# Side-chain edits in a minibinder against a YhcG N-terminal domain-containing protein

The target was a YhcG N-terminal domain-containing protein from unclassified Deltaproteobacteria, possibly represented here by a single domain. Its site was a largely helical surface of aromatic and aliphatic side chains, with adjoining loops that carried arginines and tryptophans. Every structure and outcome below was computed, and none rests on a binding measurement.

Target sequence: MSDLATSPDYRAFLAELKARVRHAQLRAALSVNQEMILLYWSIGQDIRAQQAALGWGSKVIPLLAQYLRVAFPDMRGFSERNLRFMRQFAEVWPDPAIVKQLVSQLRLWG

Starting binder sequence: MSKEKKEKAKVAKEAKKAMEEIEEIDNPFLKVMGIMYLINFLKKHGLYDLLKEFVKSILEQFKSPEDRDEFMKIVELILKS

The 81-residue binder initially met the target mainly through its helices 2 and 4. Each trial edited the running best, which at first was the starting design.

## Trial 1: Y37F + F71Y

Binder Tyr37, in helix 2, lay against target Phe85, Gln88, Phe89 and Val92, and binder Phe71, in helix 4, against target Trp109. The binder with Y37F + F71Y was predicted to bind less avidly than the running best and was set aside. It could not be placed reliably on the target, so the costs of removing one hydroxyl and adding another remained unclear.

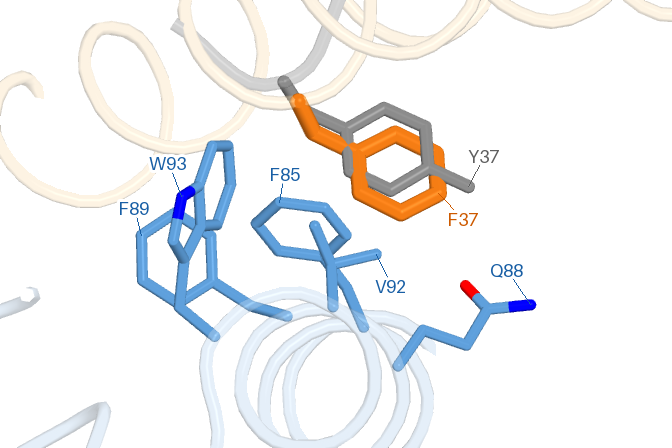
Y37F near target Phe85, Gln88, Phe89 and Val92, with the old side chain gray, the new one orange and target residues blue. Only one of the repeated predictions is pictured each time, with dashes for its possible hydrogen bonds; the discussion ignores those that don't recur across predictions.

## Trial 2: L30V

Binder Leu30, early in helix 2, touched target Tyr40, Asn82 and Phe85. L30V gave a likely better binder in the model and was carried forward. Val30 kept Tyr40 and Asn82 but left Phe85. The pose shifted, bringing binder Glu21 and Ile22 onto target Phe85 and giving binder Glu24 a backbone hydrogen bond to target Arg81. The shorter side chain may have let this end of the binder settle more favorably, although some helix 2 contacts were lost.

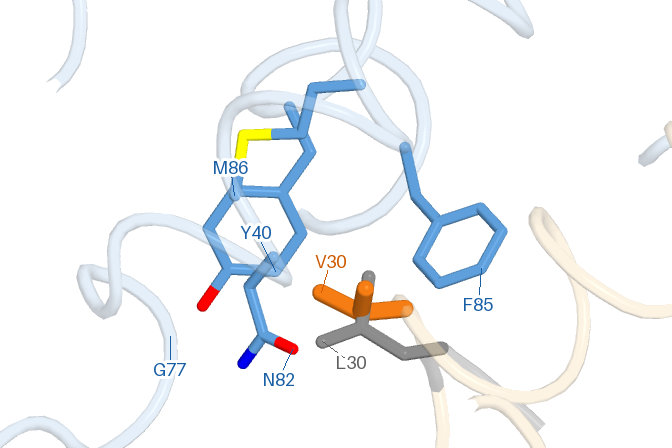
L30V near target Tyr40, Asn82 and Phe85.

## Trial 3: M33W

Binder Met33, in helix 2, sat among target Ile37, Tyr40, Trp41, Met86 and Phe89. By the model's reckoning, the M33W variant was a far weaker binder than the running best, and it was dropped. No dependable pose emerged. A rigid indole was probably too bulky for a pocket that had accommodated a slender, flexible methionine.

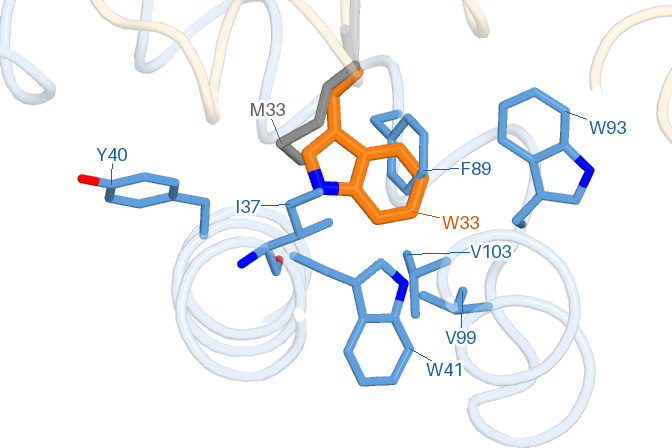
M33W, overlaid on the earlier pose, near target Ile37, Tyr40, Trp41 and Phe89.

## Trial 4: N27D + E70Q + L77K

Binder Asn27, in the loop before helix 2, hydrogen-bonded to target Tyr40 and touched Gly77. In helix 4, binder Glu70 formed a salt bridge with target Arg107, and binder Leu77 rested on target Leu102 and Gln105. With N27D + E70Q + L77K, the predicted interaction was reinforced, and all three edits were kept.

Asp27 retained the Tyr40 bond, added one to the Gly77 backbone and reached target Arg76, whose positive charge may have favored an acid nearby. Gln70 only grazed target Gln105, while Lys77 stayed on Leu102. Elsewhere, binder Ile35 and Gln61 engaged target Trp109. No single edit could be credited.

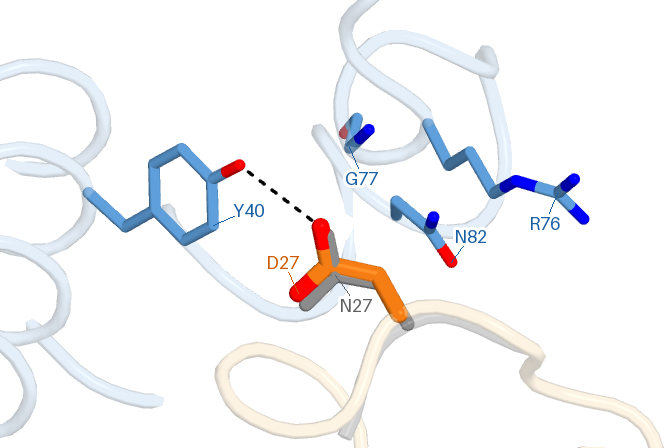
N27D near target Tyr40, Arg76 and Gly77.

## Trial 5: M33A

Binder Met33 still occupied the pocket formed by target Ile37, Tyr40, Trp41, Met86 and Phe89. The binder with M33A was expected to bind far less avidly than the running best and was discarded. Ala33 reached only Phe89, and binder Asp27 lost its hold on target Tyr40. A methyl group probably left the pocket underfilled. Together with the tryptophan result, this suggested a narrow size preference.

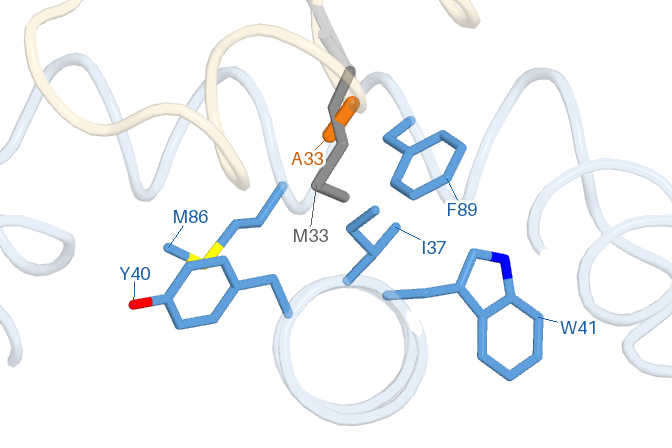
M33A near target Ile37, Tyr40, Trp41, Met86 and Phe89.

## Trial 6: Y37L + F62M

Binder Tyr37 now touched target Gln88 and Val92, while binder Phe62, in the loop before helix 4, only brushed target Arg107 and Trp109. The model rated Y37L + F62M a likely better binder, and it became the running best.

Leu37 lay against target Phe85, Gln88, Phe89, Val92 and Trp93, and Met62 settled onto Trp109. Binder Val30 also reached Phe85, although binder Glu21 lost a salt bridge to target Arg84. The two nonaromatic side chains may have fitted against the target's rings more easily than their predecessors, but this trial did not separate their contributions.

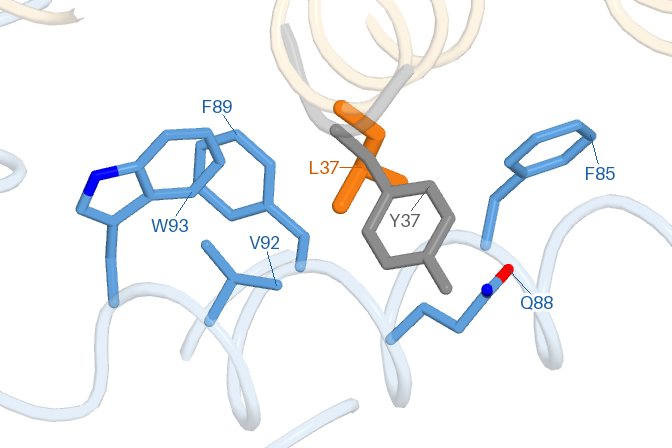
Y37L near target Phe85, Gln88, Phe89, Val92 and Trp93.

## Trial 7: E66Q + K77E + I78V

In helix 4, binder Glu66 touched target Arg107, and binder Ile78 touched target Trp93. Binder Lys77 lay on target Leu102 and hydrogen-bonded to the Gln101 backbone. The E66Q + K77E + I78V variant was computed to be a weaker binder and was not retained.

Gln66 made no lasting contact, Glu77 bonded to Gln101 but left Leu102, and Val78 remained on Trp93. Binder Asp67 lost its salt bridge to Arg107. Weaker pairing with that arginine and reduced hydrophobic cover were both plausible causes.

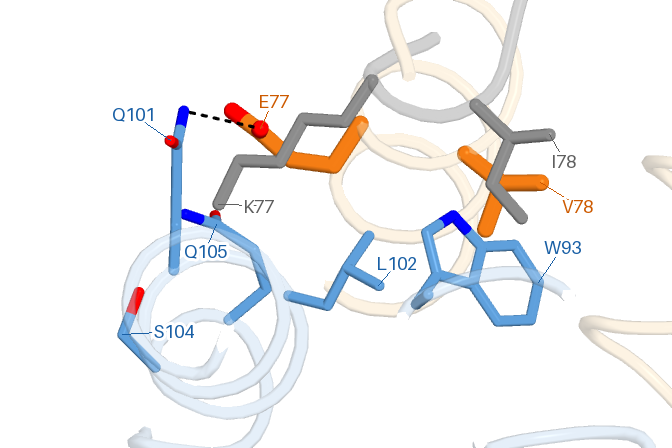
K77E and I78V near target Trp93, Gln101 and Leu102.

## Trial 8: E21Q + M36Q

Binder Glu21, in helix 1, touched target Arg81 and Phe85. Binder Met36, in helix 2, nestled among target Phe89, Trp93, Leu102, Val103 and Trp109. With E21Q + M36Q, the predicted interaction was severely undermined, and the pair was rejected. The variant had no trustworthy pose. Burying a polar amide among hydrophobic residues was a likely penalty, though removing the charge beside Arg81 could also have mattered.

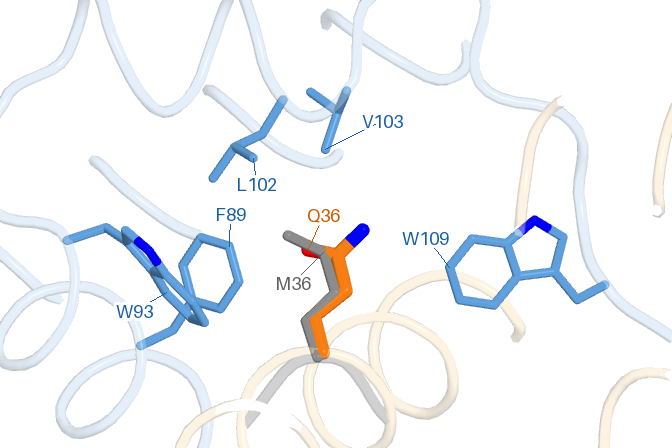
M36Q, overlaid on the earlier pose, near target Phe89, Trp93, Leu102, Val103 and Trp109.

## Trial 9: P28V + F29N + F71V

At the start of helix 2, binder Pro28 and Phe29 both touched target Leu108, and Phe29 also covered target Asn33, Met36, Ile37 and Tyr40. Binder Phe71 rested on target Trp109. The binder with P28V + F29N + F71V was predicted to bind less avidly, so the running best stood.

Val28 moved to target Leu30, Ser31 and Val32. Asn29 hydrogen-bonded to the Asn33 backbone but left Leu108, and Val71 had no stable partner. Binder Ile35 also lost Trp109. The new contacts apparently did not make up for the packing lost around Leu108 and Trp109.

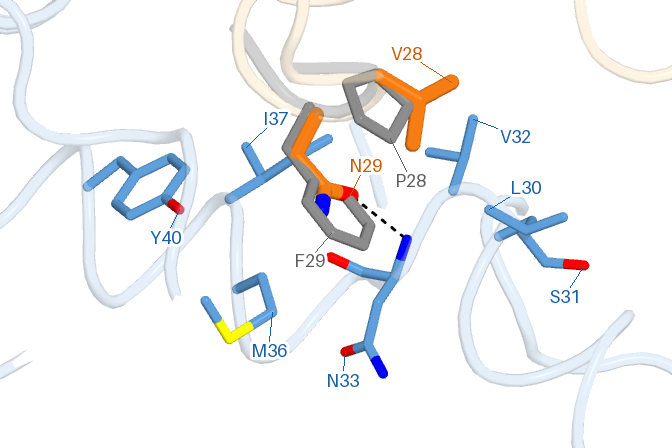
F29N and P28V near target Leu30, Ser31, Val32, Asn33, Met36, Ile37 and Tyr40.

## Trial 10: E24D + M33L + I78F

Binder Glu24, in helix 1, formed a salt bridge with target Arg81. Binder Met33 touched target Tyr40, Met86 and Phe89, and binder Ile78 touched target Trp93. In the model, E24D + M33L + I78F made a likely much poorer binder, and the edits were dropped.

The shorter Asp24 had a backbone hydrogen bond to Arg81 in place of the salt bridge. Leu33 and Phe78 kept their predecessors' partners, but binder Pro28 lost target Leu108, and binder Val32 lost target Leu106 and Trp109. Altered side-chain shapes may have unseated helix 2, though the responsible edit was not identified.

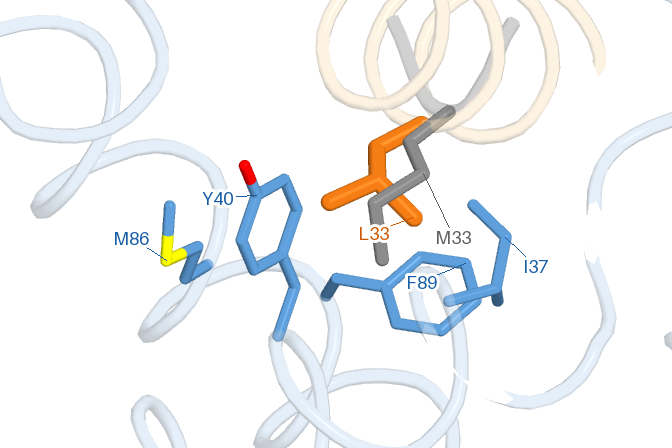
M33L near target Ile37, Tyr40, Met86 and Phe89, with the old binder overlaid on the new pose.

## Trial 11: D26N + M62W

Binder Asp26, in the loop before helix 2, hydrogen-bonded to target Asn82, and binder Met62 lay on target Trp109. By the model's reckoning, the D26N + M62W variant was a weaker binder, and it was set aside. Asn26 gave up the Asn82 bond and touched target Arg76, while Trp62 contacted Trp109 and Gly110. The lost bond and charge, or the added bulk at position 62, could have been responsible.

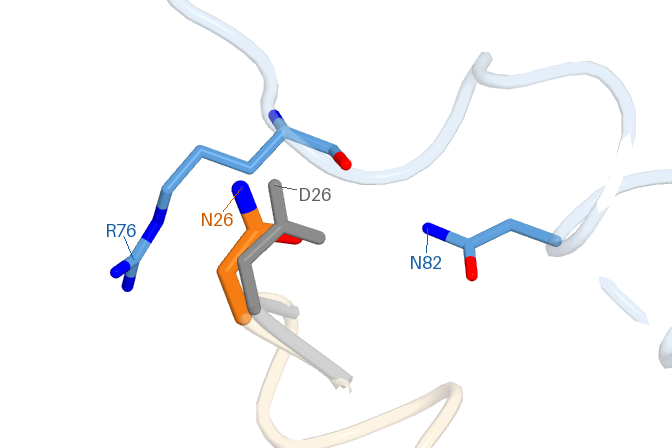
D26N near target Arg76 and Asn82.

## Trial 12: D26N + D67W

Binder Asp26 bonded to target Asn82, and binder Asp67, in helix 4, formed a salt bridge with target Arg107. With D26N + D67W, the computed interaction was greatly undermined, and neither edit was kept. Asn26 scarcely reached target Arg76. Trp67 lay against target Leu30 and Trp109, and binder Gln70 lost target Leu106. The drop exceeded that of the previous D26N variant, suggesting that hydrophobic bulk was a poor substitute for the acid facing Arg107.

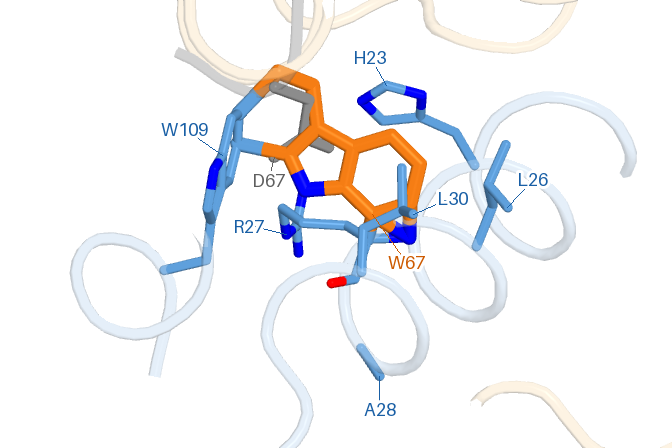
D67W near target Arg27, Leu30 and Trp109, with the old binder overlaid on the new pose.

## Trial 13: M62F

Binder Met62 rested on target Trp109, and this edit restored the starting residue. The binder with M62F was expected to bind far less avidly than the running best, so methionine stayed. Phe62 touched target Leu30 instead of Trp109. Binder Pro28 and Phe29 lost target Leu108, and binder Val32 lost target Leu106. This isolated edit supported a role for Met62 in the gain of trial 6, perhaps because a flexible chain could meet Trp109 without disturbing nearby packing.

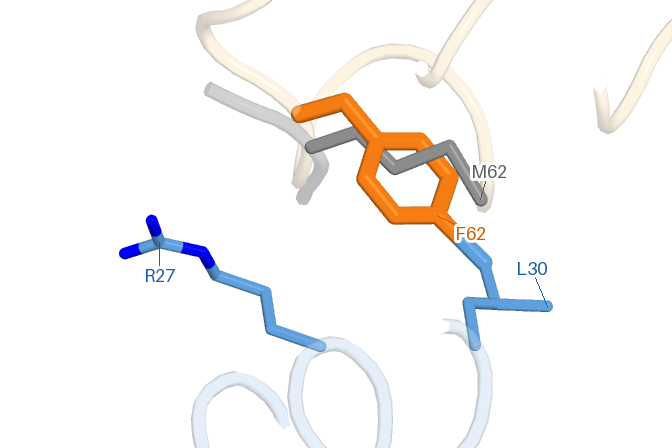
M62F near target Arg27 and Leu30, with the old binder overlaid on the new pose.

## Trial 14: E21A + I35V + M36Q

Binder Glu21 touched target Arg81 and Phe85. In helix 2, binder Ile35 touched target Trp109, and binder Met36 filled the hollow between target Phe89, Trp93, Leu102, Val103 and Trp109. E21A + I35V + M36Q was modelled as a likely much poorer binder and was discarded. No credible pose was found. Suspicion again fell on a buried Gln36, but both variants carrying it also lacked Glu21, leaving the cause unresolved.

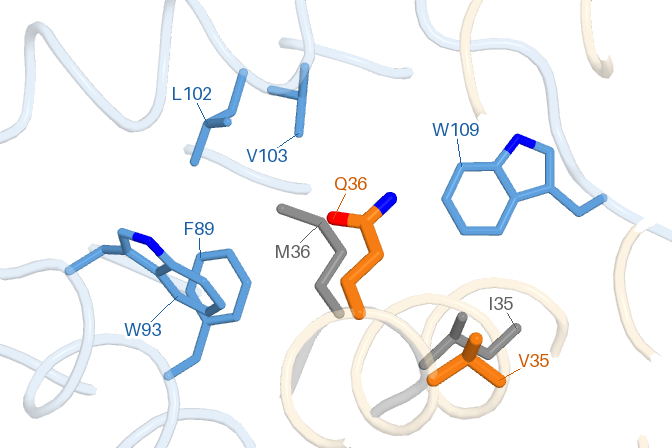
M36Q and I35V, overlaid on the earlier pose, near target Phe89, Trp93, Leu102, Val103 and Trp109.

## Trial 15: S81Q

Binder Ser81, at the C-terminus, had no persistent contact with the target. By the model's reckoning, the S81Q variant was about as good a binder as the running best, which was left unchanged. Gln81 only skimmed target Trp93, Ile98 and Leu102, probably too lightly to matter.

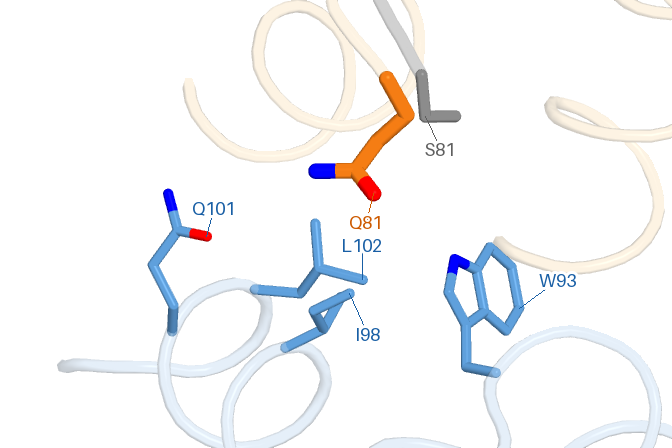
S81Q near target Trp93, Ile98 and Leu102.

## Trial 16: E4T + N40H + S64D

Binder Asn40, in helix 2, touched target Trp93. Binder Glu4, in helix 1, and Ser64, in a loop, had no regular target partners. With E4T + N40H + S64D, the predicted interaction was essentially undisturbed, and the edits were not adopted.

Thr4 remained out of contact, and His40 touched target Val92 as well as Trp93. Binder Asp64 and Glu66 both gained salt bridges to target Arg107. These may have added little because binder Asp67 already paired with that arginine.

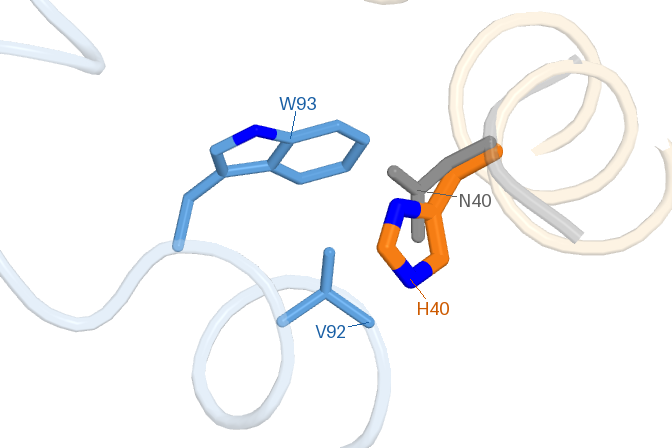
N40H near target Val92 and Trp93.

## The resulting design

The overall best was the design from trial 6, carrying N27D + L30V + Y37L + F62M + E70Q + L77K. It was predicted to bind far better than the starting design, and its interface was modelled with confidence.

Final binder sequence: MSKEKKEKAKVAKEAKKAMEEIEEIDDPFVKVMGIMLLINFLKKHGLYDLLKEFVKSILEQMKSPEDRDQFMKIVEKILKS

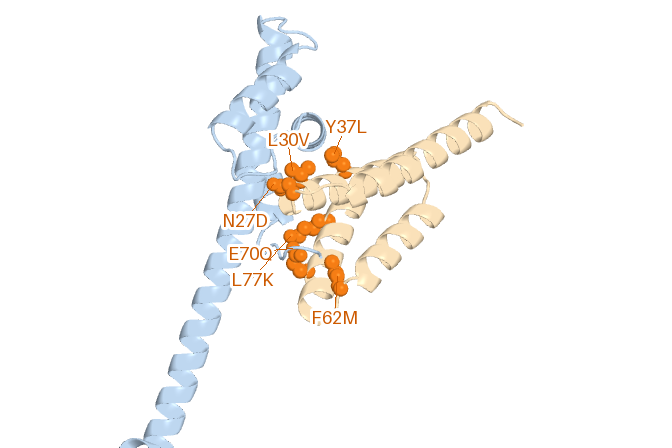
The final complex, with the target pale blue, the binder pale orange and side chains that differ from the start as orange spheres.

## What the predictions favor

The predictions favored a hydrophobic face on binder helix 2, with side chains matched in size to the target. Binder Phe29 covered target Ile37, Tyr40 and Leu108, and valine was preferred to leucine at binder position 30. Binder Met33 fitted among target Tyr40, Met86 and Phe89, where neither alanine nor tryptophan was tolerated. Binder Met36 and Leu37 covered the aromatic patch around target Phe89 and Trp93, although the evidence for these two came from combined edits.

Target Trp109 formed another hub, surrounded by binder Val32, Ile35, Met36, Met62, Phe71 and Ile74. At binder position 62, flexible methionine was strongly preferred to phenylalanine.

Around the rim, the favored design placed acids at polar and basic target residues: binder Glu24 at Arg81, Asp26 at Asn82, Asp27 at Tyr40 and Arg76, and Asp67 at Arg107. These too were tested only in combinations. Further acid near Arg107 and a longer C-terminal side chain brought no evident gain. The predictions argued against resizing Met33, placing polar groups in the hydrophobic core, putting aromatic rings at positions 62 or 67, and giving up established salt bridges for additional packing.